User: A phenylalanine at the end of a helix marks this site on N-acetylmuramoyl-L-alanine amidase. How does my minibinder meet it?

Target: MREATNYIVVHCSASPASAAHVDAKEIDRWHRKRGWLKIGYHFVITRDAVLQKGRDLDAPGAHVQGHNHEAIGICLVGGTKDDWKTPEDNFTHRQLALLHVILKELRSFYPKANIVGHWELDPKKACPVFDIRKYLADRPELAPVS

Starting binder: MDISLEEFYEKVKDPKYKKILKKLLEAYKKKKDTNDIIKVLDEDGKTLEFKVKNGKLIPSTYEGIVYLIMLKKFLKQ

Model: Every structure and outcome here is computed, with no laboratory measurement. That phenylalanine, target Phe109, touches binder Met1, Pro59, Ile65 and Leu68. On the binder's third helix, Tyr62 lies against target Phe43 and Leu51, while Glu63 and Lys72 form salt bridges with target Lys53 and Glu105, respectively.

User: Does T61M compromise recognition of the target?

Model: Yes, predicted recognition is severely compromised. Binder Thr61, in the loop before the third helix, only grazes target Leu57. With methionine, no reliable binding mode emerges, which that faint contact doesn't explain.

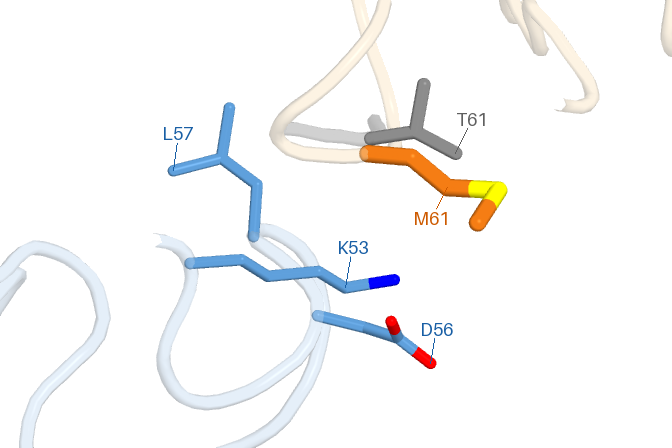
T61M near target Lys53, Asp56 and Leu57, with the old side chain gray, the new one orange and target residues blue. Dashes in these pictures mark polar contacts in a single prediction; the text counts only contacts that most of the models share.

User: Will P59I+Y62N let the binder engage more strongly?

Model: No, far less strongly in the prediction, and its placement becomes uncertain. The swaps remove the proline against target Phe109 and the tyrosine spanning target Phe43, Leu51, Gln52 and Lys53. Either loss could be responsible.

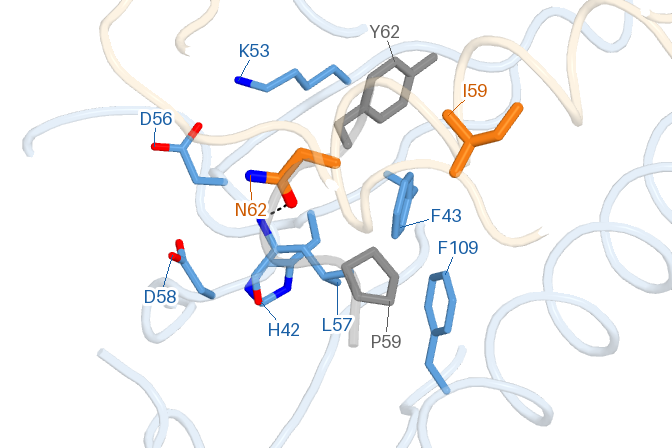
P59I+Y62N with target Phe43, Lys53, Leu57 and Phe109.

User: Judge the K51L+K72L mutant: does binding drop?

Model: Yes, predicted binding drops sharply, leaving no convincing complex. Leucines cannot reproduce the salt bridges from binder Lys51, on the second strand, to target Asp58 and from binder Lys72 to target Glu105. Their separate contributions are unresolved.

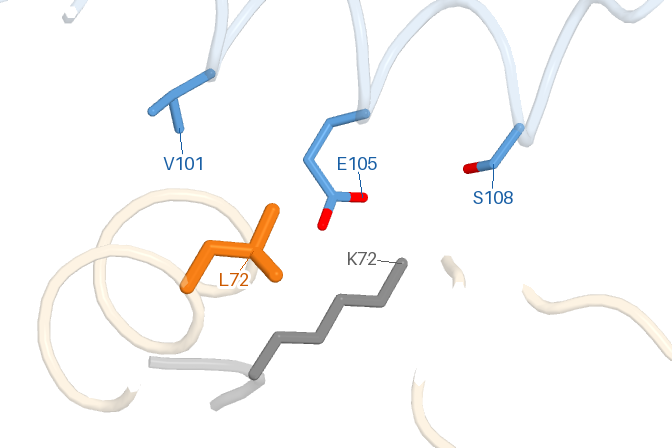
K72L beside target Val101, Glu105 and Ser108.

User: Briefly: T61I and binding?

Model: It greatly impairs modelled binding, with no dependable pose. Isoleucine keeps threonine's branching yet fares like methionine, so this loop may need a small or hydroxyl-bearing residue, perhaps to cap the helix.

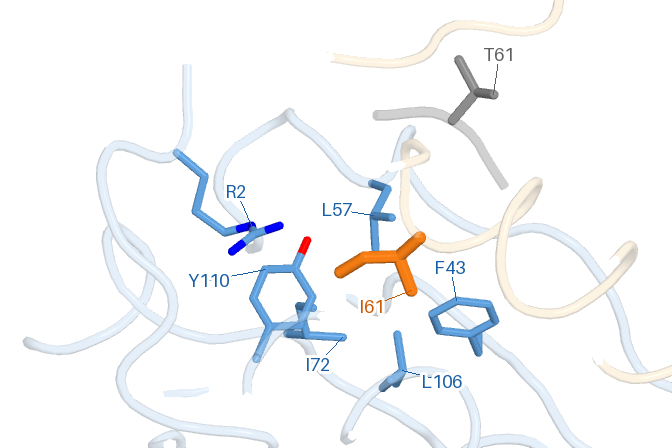
T61I laid onto the earlier pose, near target Phe43, Leu57 and Tyr110.

User: Does I65L+L68F leave binding intact?

Model: Yes, and predicted binding improves, making this the working design. Binder Leu65 keeps isoleucine's contacts with target Phe43, Leu57, Glu105 and Phe109 and adds Leu106. Binder Phe68 stays against target Phe109. Together they may fit this largely hydrophobic patch better. Elsewhere, binder Met1 and Ser60 gain backbone hydrogen bonds, while binder Lys51 loses its salt bridge.

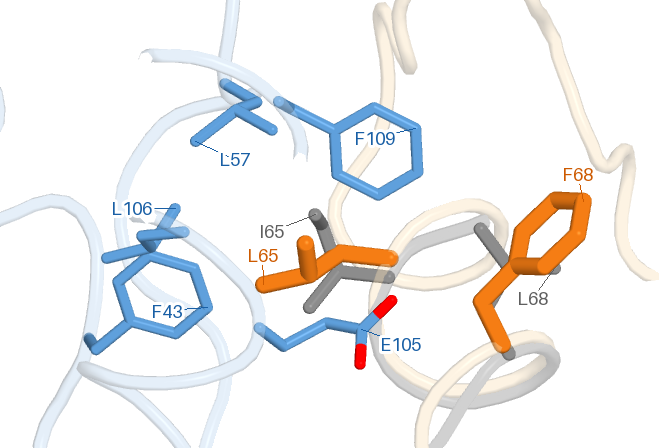
I65L+L68F with target Phe43, Leu106 and Phe109.

User: Does Y62R compromise recognition?

Model: Yes, modelled recognition is compromised. The binder adopts a different pose, with its Arg62 away from the tyrosine's site, pairing with target Asp58 but close to positively charged target Arg2. A flexible cation seems a poor substitute for the ring.

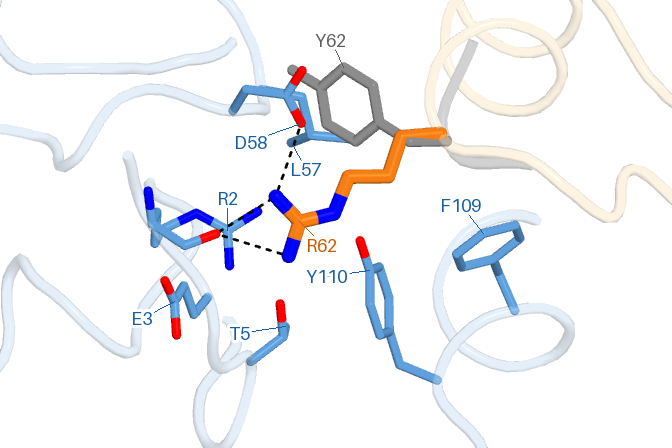
Y62R near target Arg2, Leu57 and Asp58, with the old binder laid onto the new pose.

User: Will Y62H+I69G let it engage more strongly?

Model: No, predicted engagement is much weaker, without a trustworthy pose. Histidine offers target Phe43 a smaller ring, while glycine removes binder Ile69's packing against target Glu105 and may loosen the helix. Both could contribute.

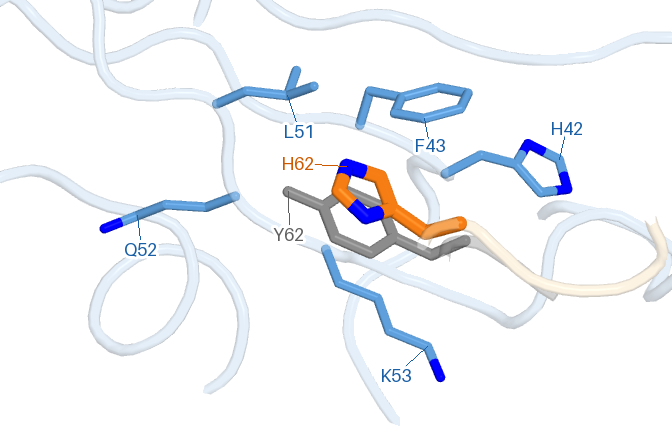
Y62H with target Phe43, Leu51 and Lys53.

User: Judge K19E: does binding drop?

Model: No, predicted binding climbs substantially, and this becomes the working design. Neither residue at binder position 19, in the second helix, steadily touches the target, so direct contacts don't explain it. The binder's N-terminus does rearrange: Met1 leaves target Ser108 and Phe109, while binder Asp2 settles against target Val50 and hydrogen-bonds to target Gln52.

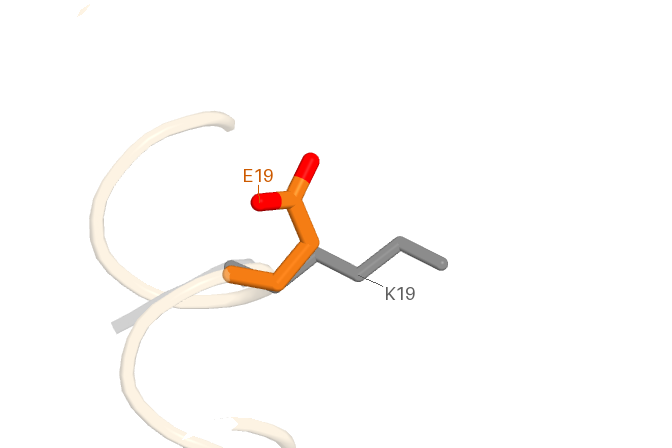
K19E with the old binder laid onto the new pose and no target residue close enough to draw.

User: Briefly: S60N and binding?

Model: No appreciable effect is predicted, so the working design keeps serine. Binder Ser60 makes a backbone hydrogen bond with target Asp58, whereas asparagine merely brushes target Leu57 and Asp58. That bond appears dispensable.

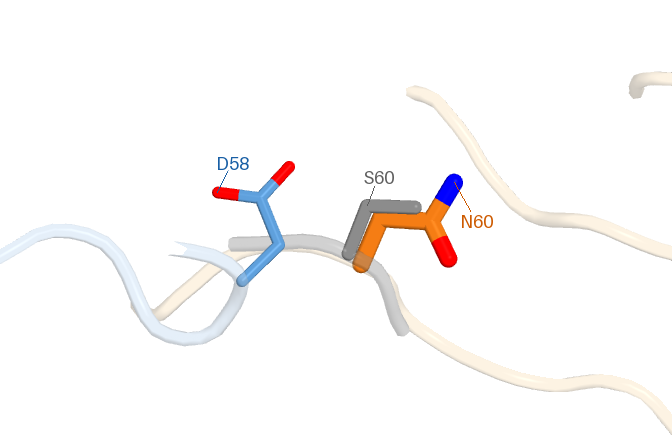
S60N beside target Asp58.

User: Does I58V+S60K leave binding intact?

Model: Yes, essentially untouched in the prediction, and neither swap is kept. Binder Val58, on the third strand, still meets target Phe109. Binder Lys60 retains the bond to target Asp58, which needs only backbone atoms.

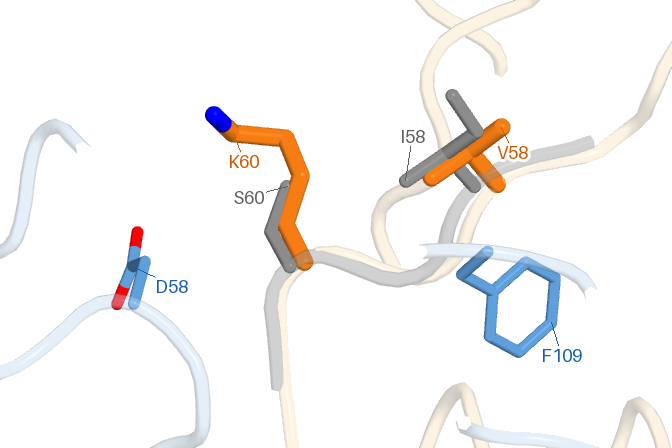
I58V+S60K with target Asp58 and Phe109.

User: Does I69R+K72N compromise recognition?

Model: Yes, computed recognition suffers badly. Binder Arg69 contacts target Glu105 but lacks isoleucine's packing against target Val101, and binder Asn72 loses the salt bridge to that glutamate. Placing a positive charge one turn earlier apparently cannot compensate.

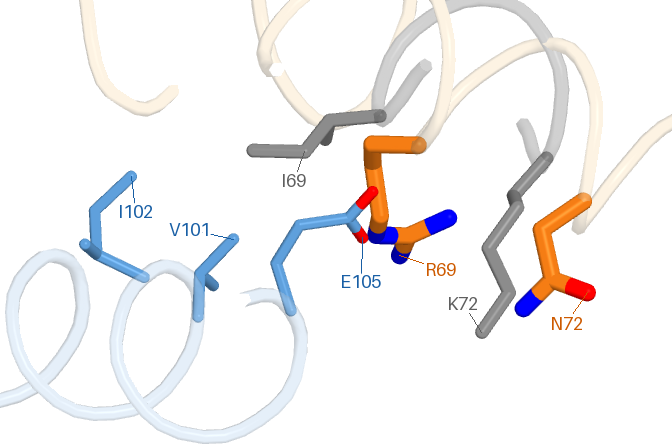
I69R+K72N with target Val101, Ile102 and Glu105.

User: Will I3M let the binder engage more strongly?

Model: No, about as strongly by prediction, so isoleucine stays. Binder Met3, in the N-terminal loop, loses the packing against target Leu51 but preserves their backbone hydrogen bond, suggesting that this packing matters little.

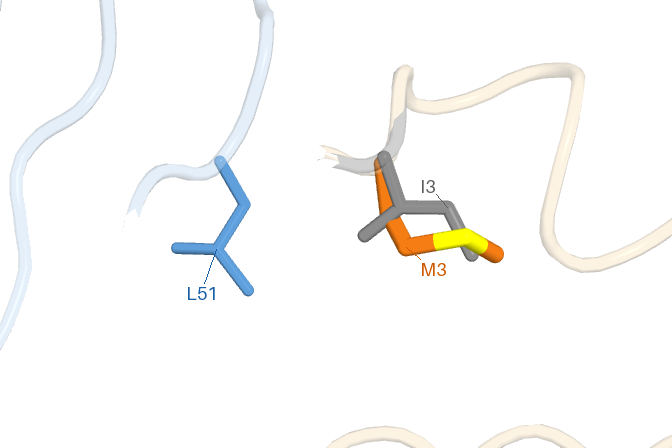
I3M beside target Leu51.

User: Judge P59W: does binding drop?

Model: Yes, modelled binding drops steeply, and the binder finds no clear position. Its Pro59, on the third strand, nestles against target Leu57 and Phe109. Tryptophan is probably too bulky there, and it also gives up proline's backbone restraint.

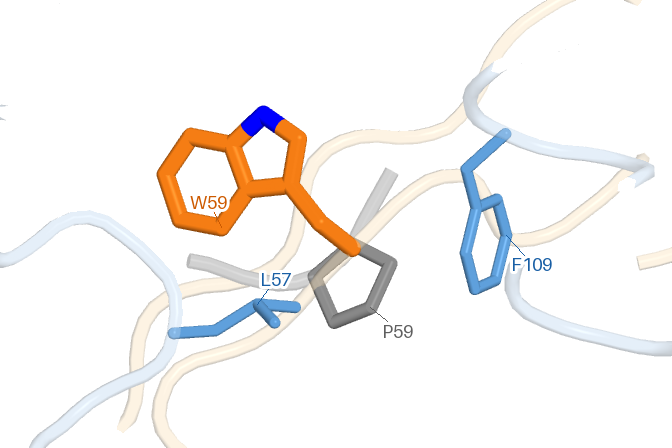
P59W laid onto the earlier pose, with target Leu57 and Phe109.

User: Briefly: F8S and binding?

Model: It impairs predicted binding. Binder Phe8, in the first helix, rests on target Leu98, a hydrophobic contact that serine doesn't maintain. Binder Asp2 also leaves target Val50 and Gln52, so the ring may help position the N-terminus.

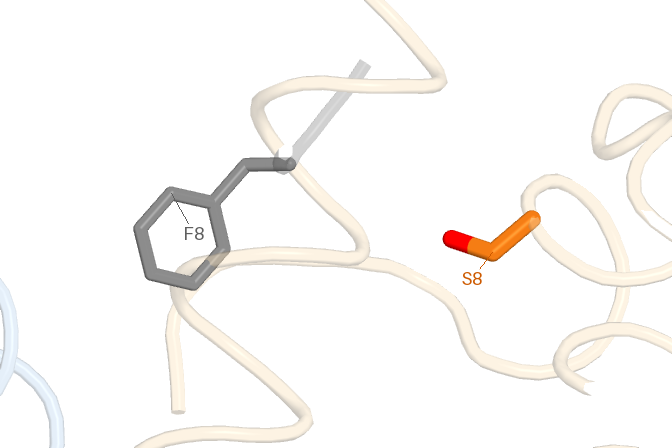
F8S with the old binder laid onto the new pose and no target residue within drawing range.

User: Does I58L+P59Y leave binding intact?

Model: No, it heavily impairs computed binding, and no credible complex forms. Both original residues touch target Phe109. Crowding by another large ring at binder position 59 would fit the tryptophan result, though I58L may contribute.

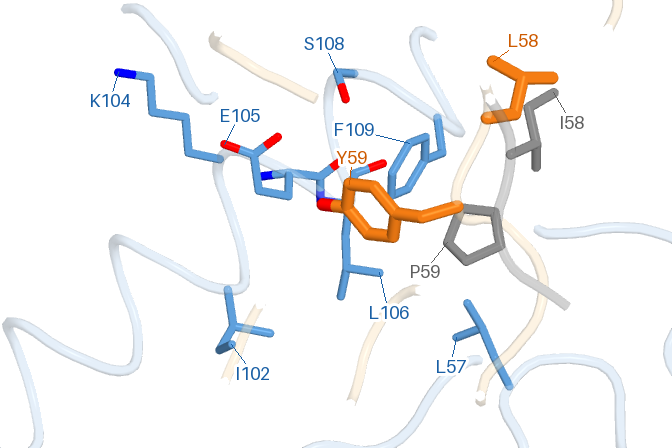
I58L+P59Y laid onto the earlier pose, near target Leu57, Glu105 and Phe109.

User: Does F8Y+V66M compromise recognition?

Model: Yes, predicted recognition is greatly compromised. Binder Met66 packs against target Leu51, which valine only skims, but binder Tyr8 loses target Leu98. The pose shifts and binder Asp2 again disengages. A polar hydroxyl may suit position 8 poorly, though either swap could drive the shift.

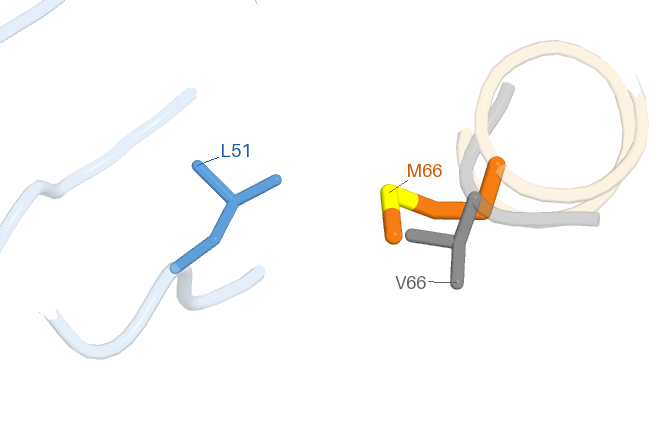
V66M beside target Leu51.

User: Will L5E+F68Q let it engage more strongly?

Model: Yes, more strongly in the prediction, and this becomes the working design. Binder position 5, in the first helix, trades contacts with target Ala49, Ala97 and Leu98 for Val101. Binder Gln68 keeps phenylalanine's packing against target Glu105 and Phe109 and adds a hydrogen bond to the glutamate. An amide plausibly suits this partly charged edge, but neither swap is tested alone.

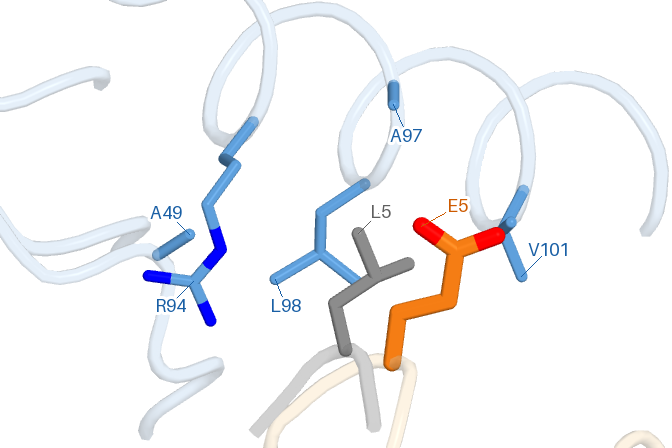
L5E with target Ala49, Ala97, Leu98 and Val101.

User: Judge E6D+Y62L: does binding drop?

Model: Yes, expected binding falls a long way. The shorter binder Asp6 loses glutamate's salt bridge to target Arg94. Binder Leu62 still touches target Phe43, Leu51 and Lys53, but loses contact with target Gln52 and hydrogen bonds to target Leu51 and Asp56. Either swap could account for the fall.

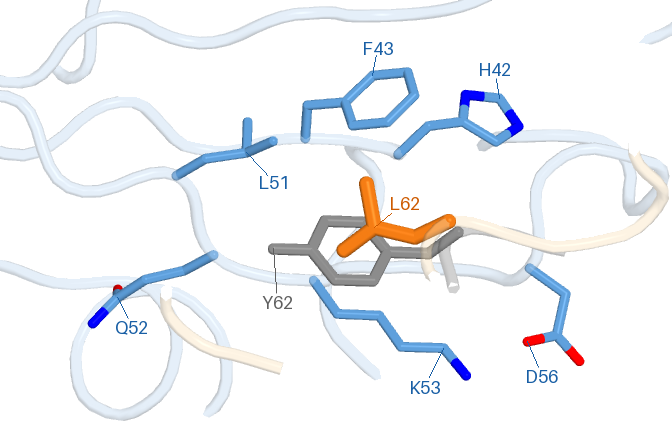
Y62L with target Phe43, Leu51, Gln52 and Asp56.

User: Briefly: L65N and binding?

Model: It severely impairs predicted binding, leaving the docking uncertain. Binder Leu65 lies against target Phe43, Glu105 and Phe109. Isoleucine and leucine both fit here, so burying a polar amide between the aromatic rings is the likely cost.

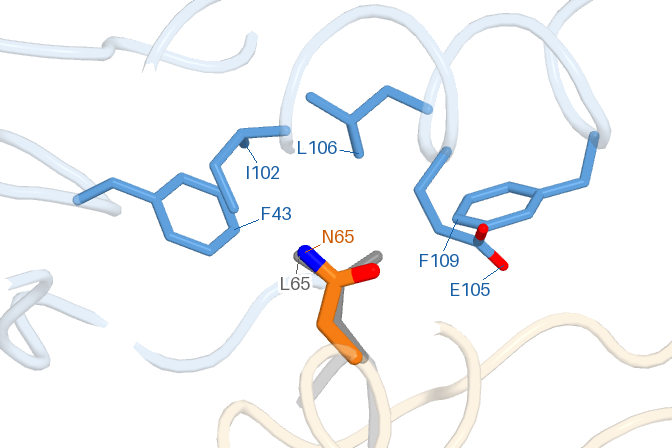
L65N laid onto the earlier pose, with target Phe43, Glu105 and Phe109.

User: Which design comes out best, and what does this target want?

Model: The best carries L5E+K19E+I65L+L68Q and is predicted to bind far better than the start.

Its sequence: MDISEEEFYEKVKDPKYKEILKKLLEAYKKKKDTNDIIKVLDEDGKTLEFKVKNGKLIPSTYEGLVYQIMLKKFLKQ

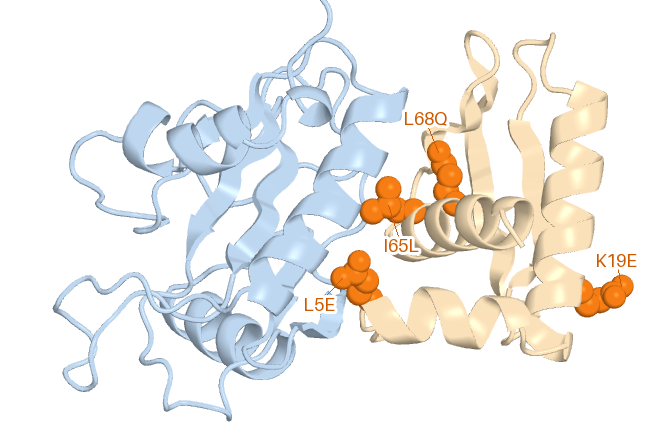
The final complex, with the target pale blue, the binder pale orange and side chains that differ from the start as orange spheres.

The predictions favor a closely fitted core: compact binder Pro59 against target Leu57 and Phe109, hydrophobic binder Leu65 against target Phe43 and Phe109, and binder Tyr62 supplying both a ring and a hydrogen bond to the backbone of target Leu51.

Around that core, they favor hydrophobic binder Phe8 and Ile69, a threonine at 61, and polar partners for the target's charges: binder Gln68 and Lys72 for target Glu105, and binder Glu6 for target Arg94. Support for binder positions 5, 6, 68, 69 and 72 comes only from paired swaps. Binder Glu19 is favored without any steady contact, while positions 3, 58 and 60 tolerate the swaps tried.

On the binder, the predictions argue against large rings at 59, bigger hydrophobic residues at 61, replacing Tyr62, polar residues at 8 or 65, and giving up the charge at 72.